Sequence variants of a nanobody against a thioredoxin-like fold protein

The target was a thioredoxin-like fold domain-containing protein from Alphaproteobacteria.

Target sequence: MNELKLIAIITVMTVGGMSKAFADQMVFVHSPGCMYCQMWREEILPIYHKTAEGKRLPLREVNLDKGMPDDLKDLAYPSFTPTFIIVDSENHEVGRILGYNPEFFWGFVQKFIRKIDPKFES

Starting nanobody, numbered sequentially along the chain: EVKLVESGGGLVQPGGSLRLSCAASGFTSSIVYMGWYRQTPGKQRDLVADIIGDDDTNYGDSVKGRFTISRDNTKNTVYLQMNSLKPEDTAVYYCAAISASNPNIPYWGQGTQVTVSS

This is the structural model for those sequences.
Amino acid sequence: MNELKLIAIITVMTVGGMSKAFADQMVFVHSPGCMYCQMWREEILPIYHKTAEGKRLPLREVNLDKGMPDDLKDLAYPSFTPTFIIVDSENHEVGRILGYNPEFFWGFVQKFIRKIDPKFES
Amino acid sequence: EVKLVESGGGLVQPGGSLRLSCAASGFTSSIVYMGWYRQTPGKQRDLVADIIGDDDTNYGDSVKGRFTISRDNTKNTVYLQMNSLKPEDTAVYYCAAISASNPNIPYWGQGTQVTVSS
């Protein structure tokens, strides 16, 4: 029985009926006009949720021009877009990836996943 | 001009040791990632060891316990101490770096040959 999964953006508070998909997250920090953000959207986003990494780290998009959401304000403010911040279920930062390079991206994601899930296999 | 210069490669007998160095110069912002990769002909580059920031290290499975990466931030230099070398460690070893100001484009050195043979 593993029913108590958290849906990350909302506290699942229903007594006795709580079903919350509680997940560590990939926070994709982007901005308008960001060429490498667009490259990531074109190359990775279409397949991201189908990968083991994407299922392990559900995507959350943050537009930096609108500022960091309140629940992420304790994180070091991103000075660059794209920035990919891996957070655990309590929004503690596990690691971050500055920029997007196709050759390095998945290796970094896997490295950070293994900090919270050492037996992870992709 | 930004440069990564590897040194310390060479020919060594099985069971021997080598220490690789990679000196970074010309960077105007902090280097947030440095790593060692290796490549044999016809294969992709494989991660050997890397370091994020000053002390967040990671190792490839085949080198854990034998290799140690370290970084001297005062010299922008990364080292790879390679102990208990095996013939399977024979490869060209490349240094990579990612700067905070241009993180989309990693920098690579030209490589240094390591040959483990009796």

All structures and binding outcomes described here came from computation, and none from experiment.

The first variant combined Y33R, D56E and A100K. In the starting binder, Y33 of CDR1 lay against target F104 and F108, D56 of CDR2 formed a salt bridge with target K115, and A100 of CDR3 had no consistent partner. The variant ranked far lower than the start, which remained the running best. It could not be placed reliably on the target. A charged arginine may suit two phenylalanines poorly, although the swaps were not separated.

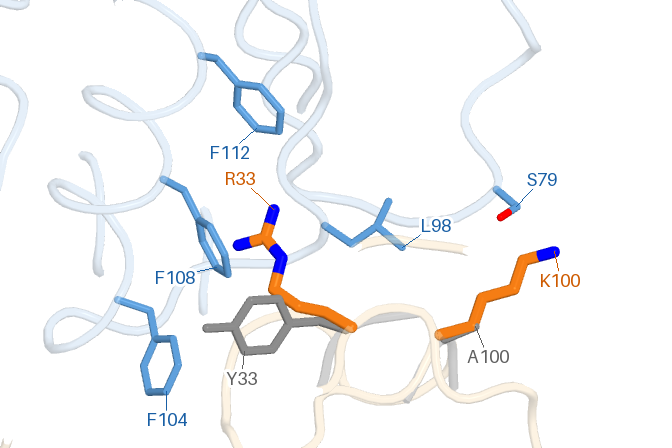
Y33R and A100K overlaid on the earlier pose near target F104 and F108, with old side chains gray, new ones orange and target residues blue. Dashes in these pictures mark polar contacts in a single prediction; only those that persist from model to model count as bonds in the text.

N104Y and I105V altered neighbors in CDR3. Binder N104 rested on target Y36 and F80, hydrogen-bonded to the backbone of target Y100, and used its own backbone to bond with target N101, while binder I105 only grazed target Y36. The pair was predicted to be strongly deleterious. No dependable pose emerged, possibly because tyrosine could not reproduce the short polar reach of asparagine.

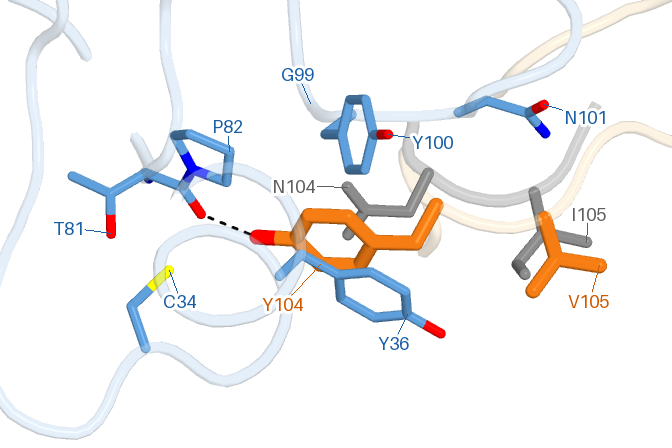
N104Y and I105V beside target Y36, Y100 and N101.

Y33W was paired with P103L. Binder Y33 met target F104 and F108, and P103 in CDR3 sat against target F80, L98 and G99. By the score, this variant was far inferior to the start. Its position was unresolved; either the larger ring or the loss of proline's backbone constraint could have disturbed the fit.

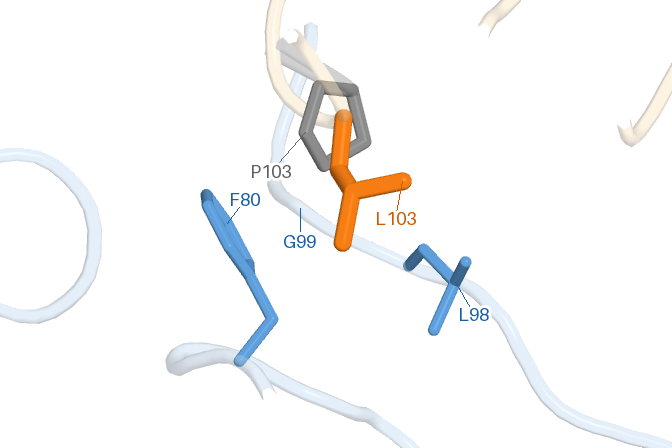
P103L overlaid on the earlier pose, with target F80, L98 and G99.

Another variant carried I98F and N104L. Binder I98 in CDR3 contacted target F104 and F108, while N104 supplied the hydrogen bonds to target Y100 and N101. The swaps were predicted to destabilize the complex severely, and no convincing arrangement was found. Leucine cannot hydrogen-bond through its side chain, and phenylalanine may have crowded the aromatic patch.

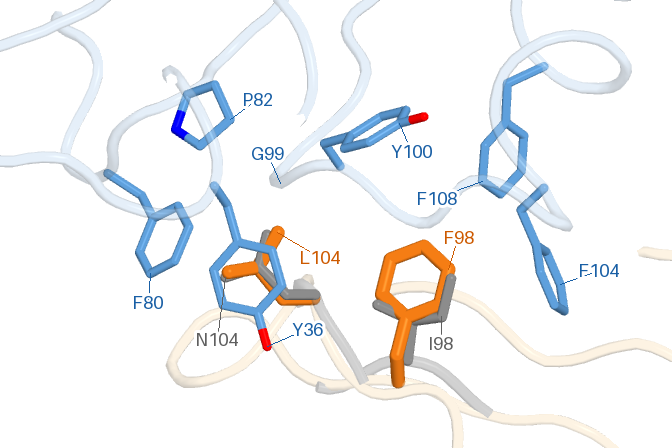
N104L and I98F overlaid on the earlier pose, with target Y36, F80, Y100, F104 and F108.

In CDR2, I52L was combined with N58D. Binder I52 leaned on target K111 and F112, and N58 also touched K111. The variant ranked higher and became the running best, carrying both swaps forward. L52 kept the same partners, while D58 formed a salt bridge with target K111. Charge pairing with this helical lysine plausibly helped, though the leucine may also have contributed.

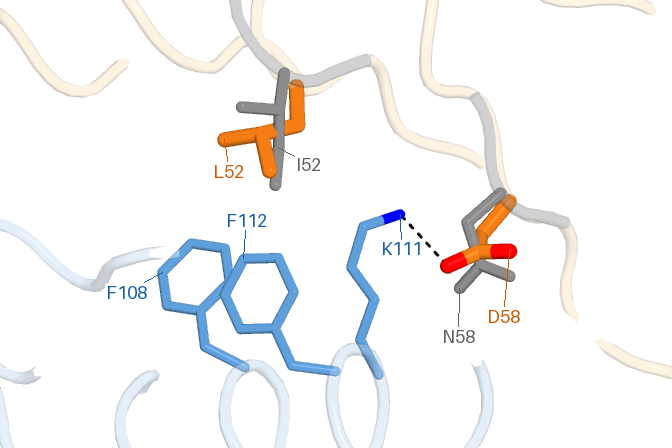
I52L and N58D with target F108, K111 and F112.

Y33D, P103L and N104G were then introduced together. These replaced the binder's tyrosine on target F104 and F108, its proline on target F80, L98 and G99, and its asparagine bonded to target Y100 and N101. The combination was predicted to be highly damaging relative to the running best. No reliable contacts could be assigned, but aspartate and glycine probably gave up much of the original packing.

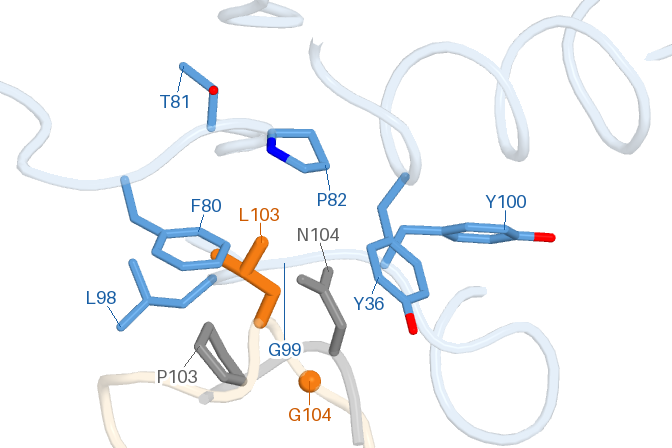
N104G and P103L overlaid on the earlier pose, with target Y36, F80, L98 and Y100.

The next variant comprised L52V, P103L and N104M. Binder L52 contacted target K111 and F112, while P103 and N104 shared target F80 and the surrounding surface. It ranked far below the running best, with an uncertain binding mode. Valine shortened one contact residue, and the CDR3 swaps may have cost both loop rigidity and a hydrogen bond.

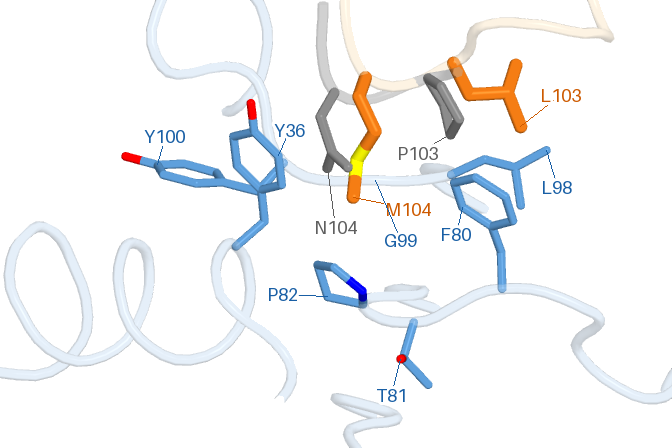
N104M and P103L near target Y36, F80, L98 and Y100.

T57E accompanied P103Y and P106Q. Binder T57 in CDR2 only brushed target K111, P103 lay on target F80, L98 and G99, and P106 met target N101 and F104. A large destabilization of the complex was predicted. The nanobody had no well-defined placement, perhaps because replacing both prolines reshaped CDR3.

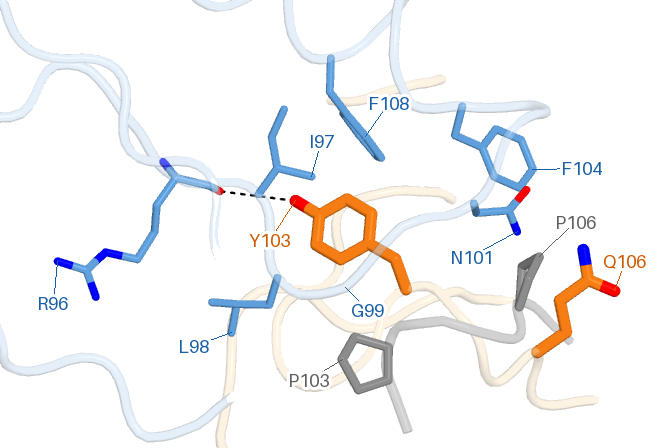
P103Y and P106Q with target L98, G99, N101 and F104.

The single swap I105H changed a CDR3 residue in marginal contact with target Y36. It was predicted to be neutral and was not retained. H105 gained a hydrogen bond to target Y36, but the salt bridge between binder D58 and target K111 disappeared, so the two changes may have offset each other.

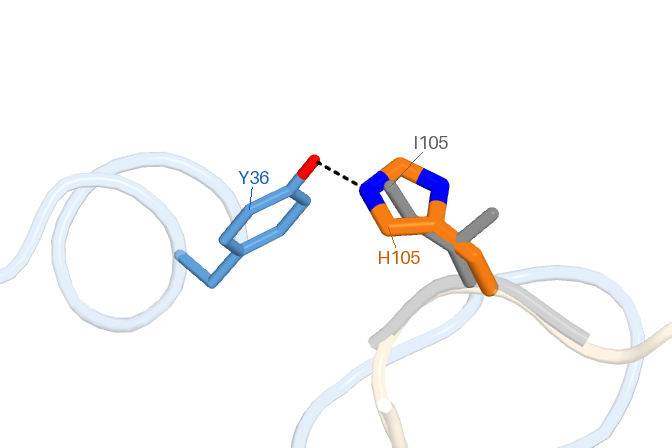
I105H beside target Y36.

D56Q was tested with P103Y. In the running best, D56 formed salt bridges with both target K111 and K115, and P103 contacted target F80, L98 and G99. The variant was greatly inferior by the score and yielded no trustworthy pose. Losing the negative charge, or putting a bulky ring in place of proline, could each have been responsible.

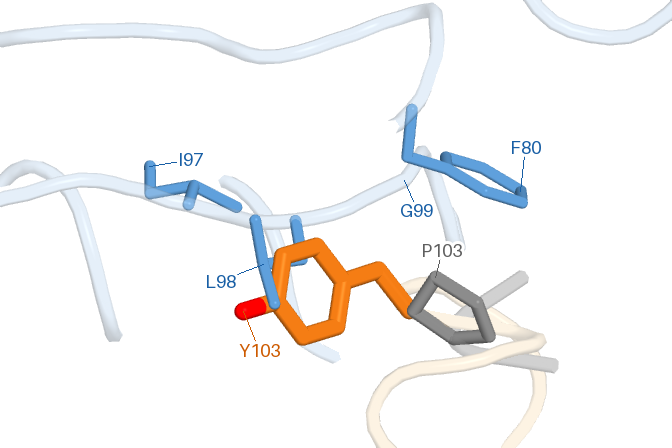
P103Y overlaid on the earlier pose, with target F80, I97, L98 and G99.

P106S replaced the CDR3 proline resting on target N101 and F104. The swap was predicted to be tolerated, ranking about level with the running best, which stayed unchanged. S106 still touched target F104, and both it and binder framework residue W108 hydrogen-bonded to target E103. These gains were possibly balanced by losses, as binder D58 no longer paired with target K111 and P103 left target G99.

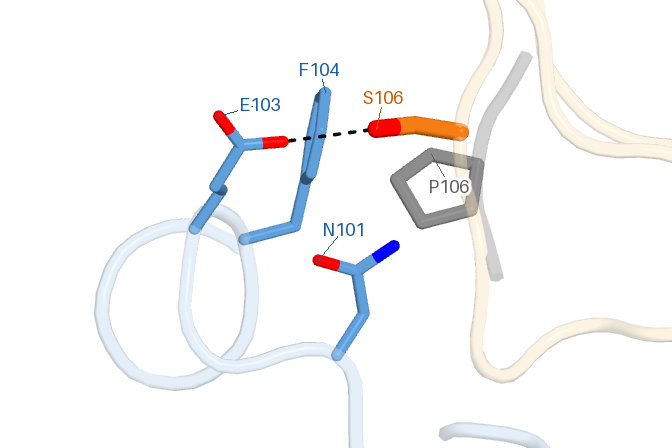
P106S with target N101, E103 and F104.

L52N, D58W and N104M came next. Binder L52 lay against target K111 and F112, D58 paired with target K111, and N104 bonded to target Y100 and N101. Together they were predicted to be severely deleterious. The geometry remained undetermined, but the simultaneous loss of a hydrophobic side chain, a charge and the CDR3 amide was a likely cause.

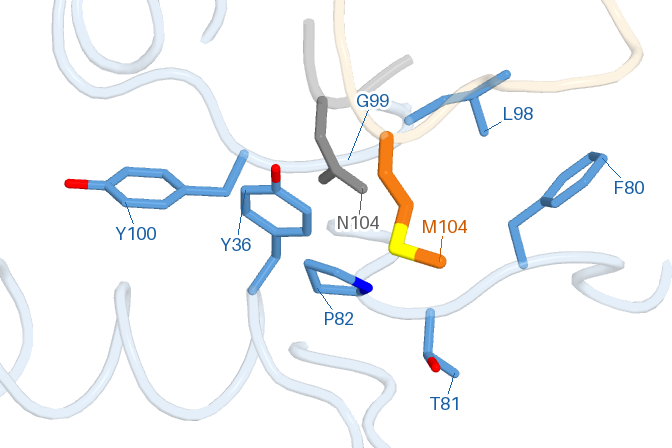
N104M among target Y36, F80, P82 and Y100.

P106M put methionine in place of the proline that contacted target N101 and F104. This variant ranked lower than the running best. M106 retained contact with target F104, but binder Y33 and framework residue Y37 both lost theirs. The long side chain may have kept these tyrosines away from the phenylalanine.

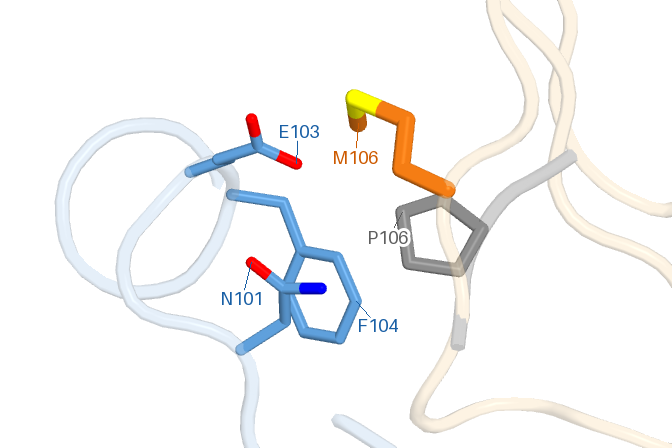
P106M near target N101, E103 and F104.

N104E alone altered the binder asparagine that sat on target Y36 and F80 and bonded to target Y100 and N101. It was predicted to destabilize the complex greatly, and no credible pose resulted. Here the effect belonged to a single position. Glutamate is longer, charged and lacks a side-chain hydrogen-bond donor, any of which might conflict with the target loop.

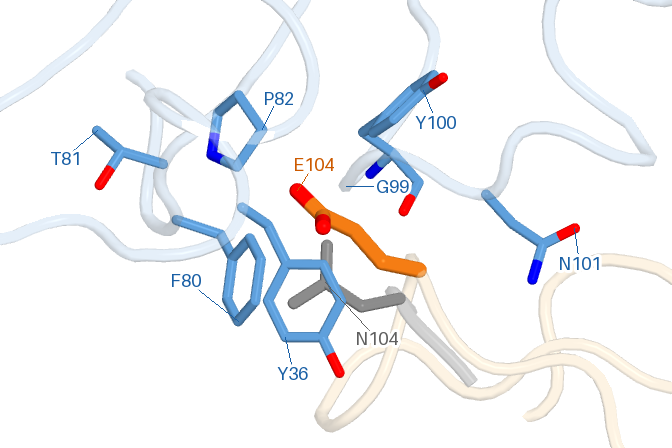
N104E overlaid on the earlier pose, with target Y36, F80, Y100 and N101.

P106G removed the proline ring lying against target N101 and F104. The swap was predicted to be beneficial and joined the running best. G106 made only glancing contact with those residues, while binder W108 now both hydrogen-bonded to and rested against target E103. Binder D58 lost its bridge to target K111, and P103 its contact with target G99. Considered alongside serine and methionine, glycine suggested that less bulk here let W108 settle closer to the target.

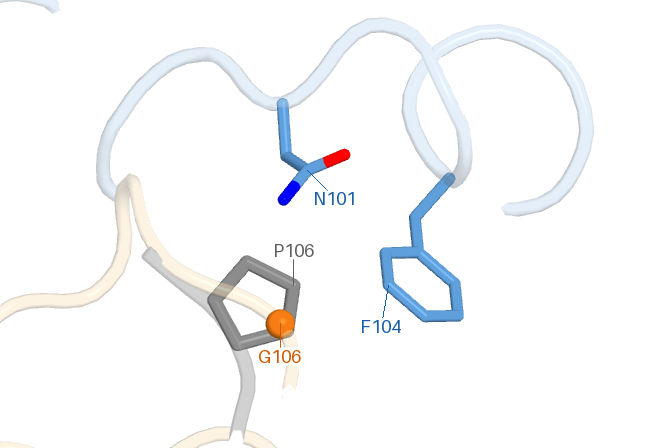
P106G beside target N101 and F104.

V32I, D58N and N102D were made on this background. Binder V32 in CDR1 had no persistent contact, D58 now formed a salt bridge with target R114, and N102 in CDR3 skimmed target F80. The variant was superior by the score and became the running best. I32 lightly touched target L98, D102 still skimmed F80, and the restored N58 lay against target K111, which binder L52 no longer contacted. These modest changes did not explain the gain, but indicated that a charge at binder position 58 was dispensable.

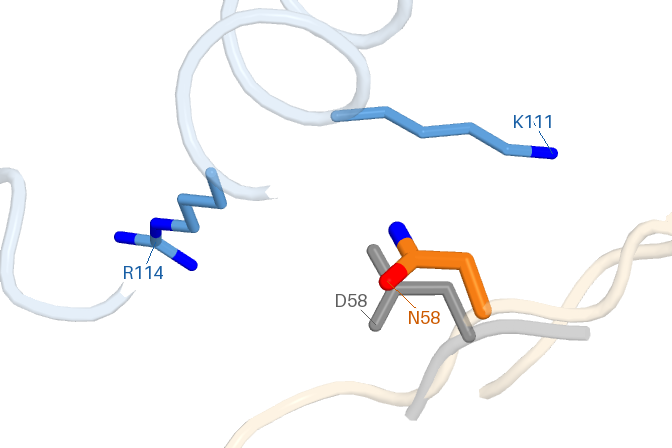
D58N with target K111 and R114.

D56Y was combined with N104D. Binder D56 formed salt bridges with target K111 and K115 and a backbone hydrogen bond to K111, while N104 held its contacts with target Y36, F80, Y100 and N101. The pair ranked lower than the running best. The nanobody adopted a different pose, with Y56 on target M39 and D104 on target R96 and F112. Altering both polar anchors may have made the original orientation unfavorable.

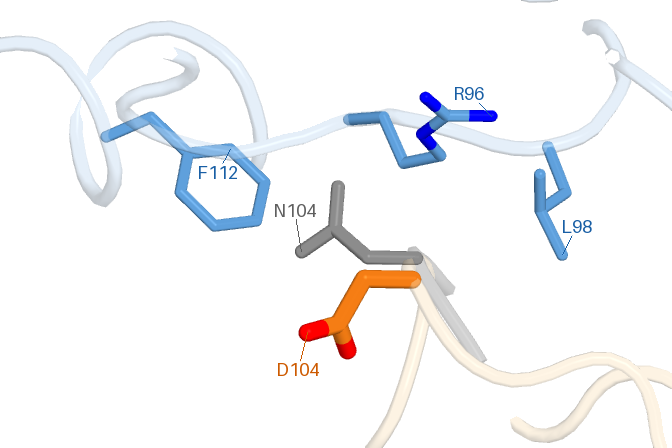
N104D with target R96, L98 and F112, the earlier binder overlaid on the variant's pose.

N104W substituted tryptophan for the asparagine nestled against target Y36 and F80 and bonded to target Y100 and N101. It was predicted to be very damaging and was not kept. No clear binding mode was obtained, probably because the indole was too large for the site and could not recreate the amide's hydrogen bond.

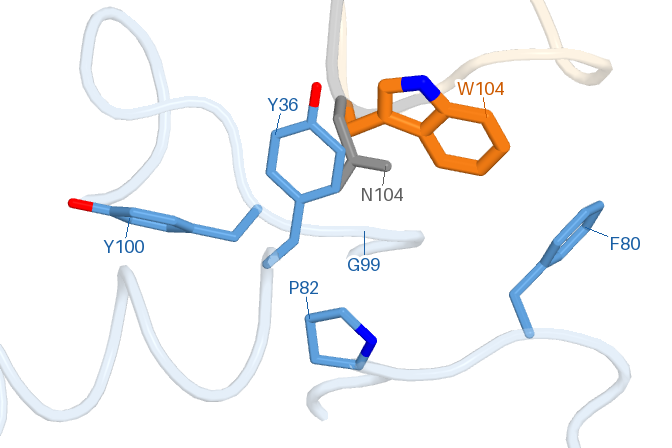
N104W among target Y36, F80, P82 and Y100.

The best design overall carried V32I, I52L, N102D and P106G, with position 58 returned to asparagine. It ranked far higher than the start, and its interface was modelled with confidence.

Final sequence: EVKLVESGGGLVQPGGSLRLSCAASGFTSSIIYMGWYRQTPGKQRDLVADILGDDDTNYGDSVKGRFTISRDNTKNTVYLQMNSLKPEDTAVYYCAAISASDPNIGYWGQGTQVTVSS

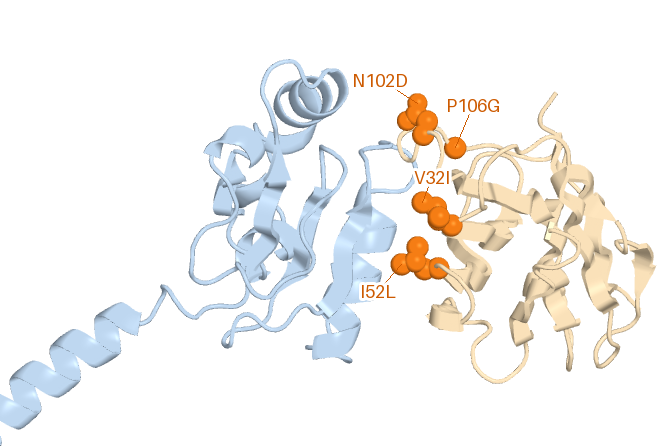
The whole final complex, with the target pale blue, the binder pale orange and side chains differing from the start shown as orange spheres.

Overall, the predictions favored a binder with asparagine at position 104, lying on target Y36 and F80 and hydrogen-bonding to the loop at Y100 and N101. Every variant that replaced it ranked lower, and glutamate or tryptophan alone sufficed. They also favored hydrophobic cover for target F104 and F108, with binder Y33 and I98 on both rings and Y37, A96 and W108 on F104, as well as proline at binder position 103 against target F80 and L98. Binder positions 33, 98 and 103 were changed only in combinations, so their individual importance was less certain.

Along the target helix, the preferred design placed acidic D50 against K111, acidic D56 against K111 and K115, and aliphatic L52 against F112. At binder position 106 the predictions favored glycine, with W108 engaging target E103. They disfavored a long side chain at 106 and replacement of N104 and, more tentatively, charge at 33, bulk at 103 and loss of the aspartate at 56.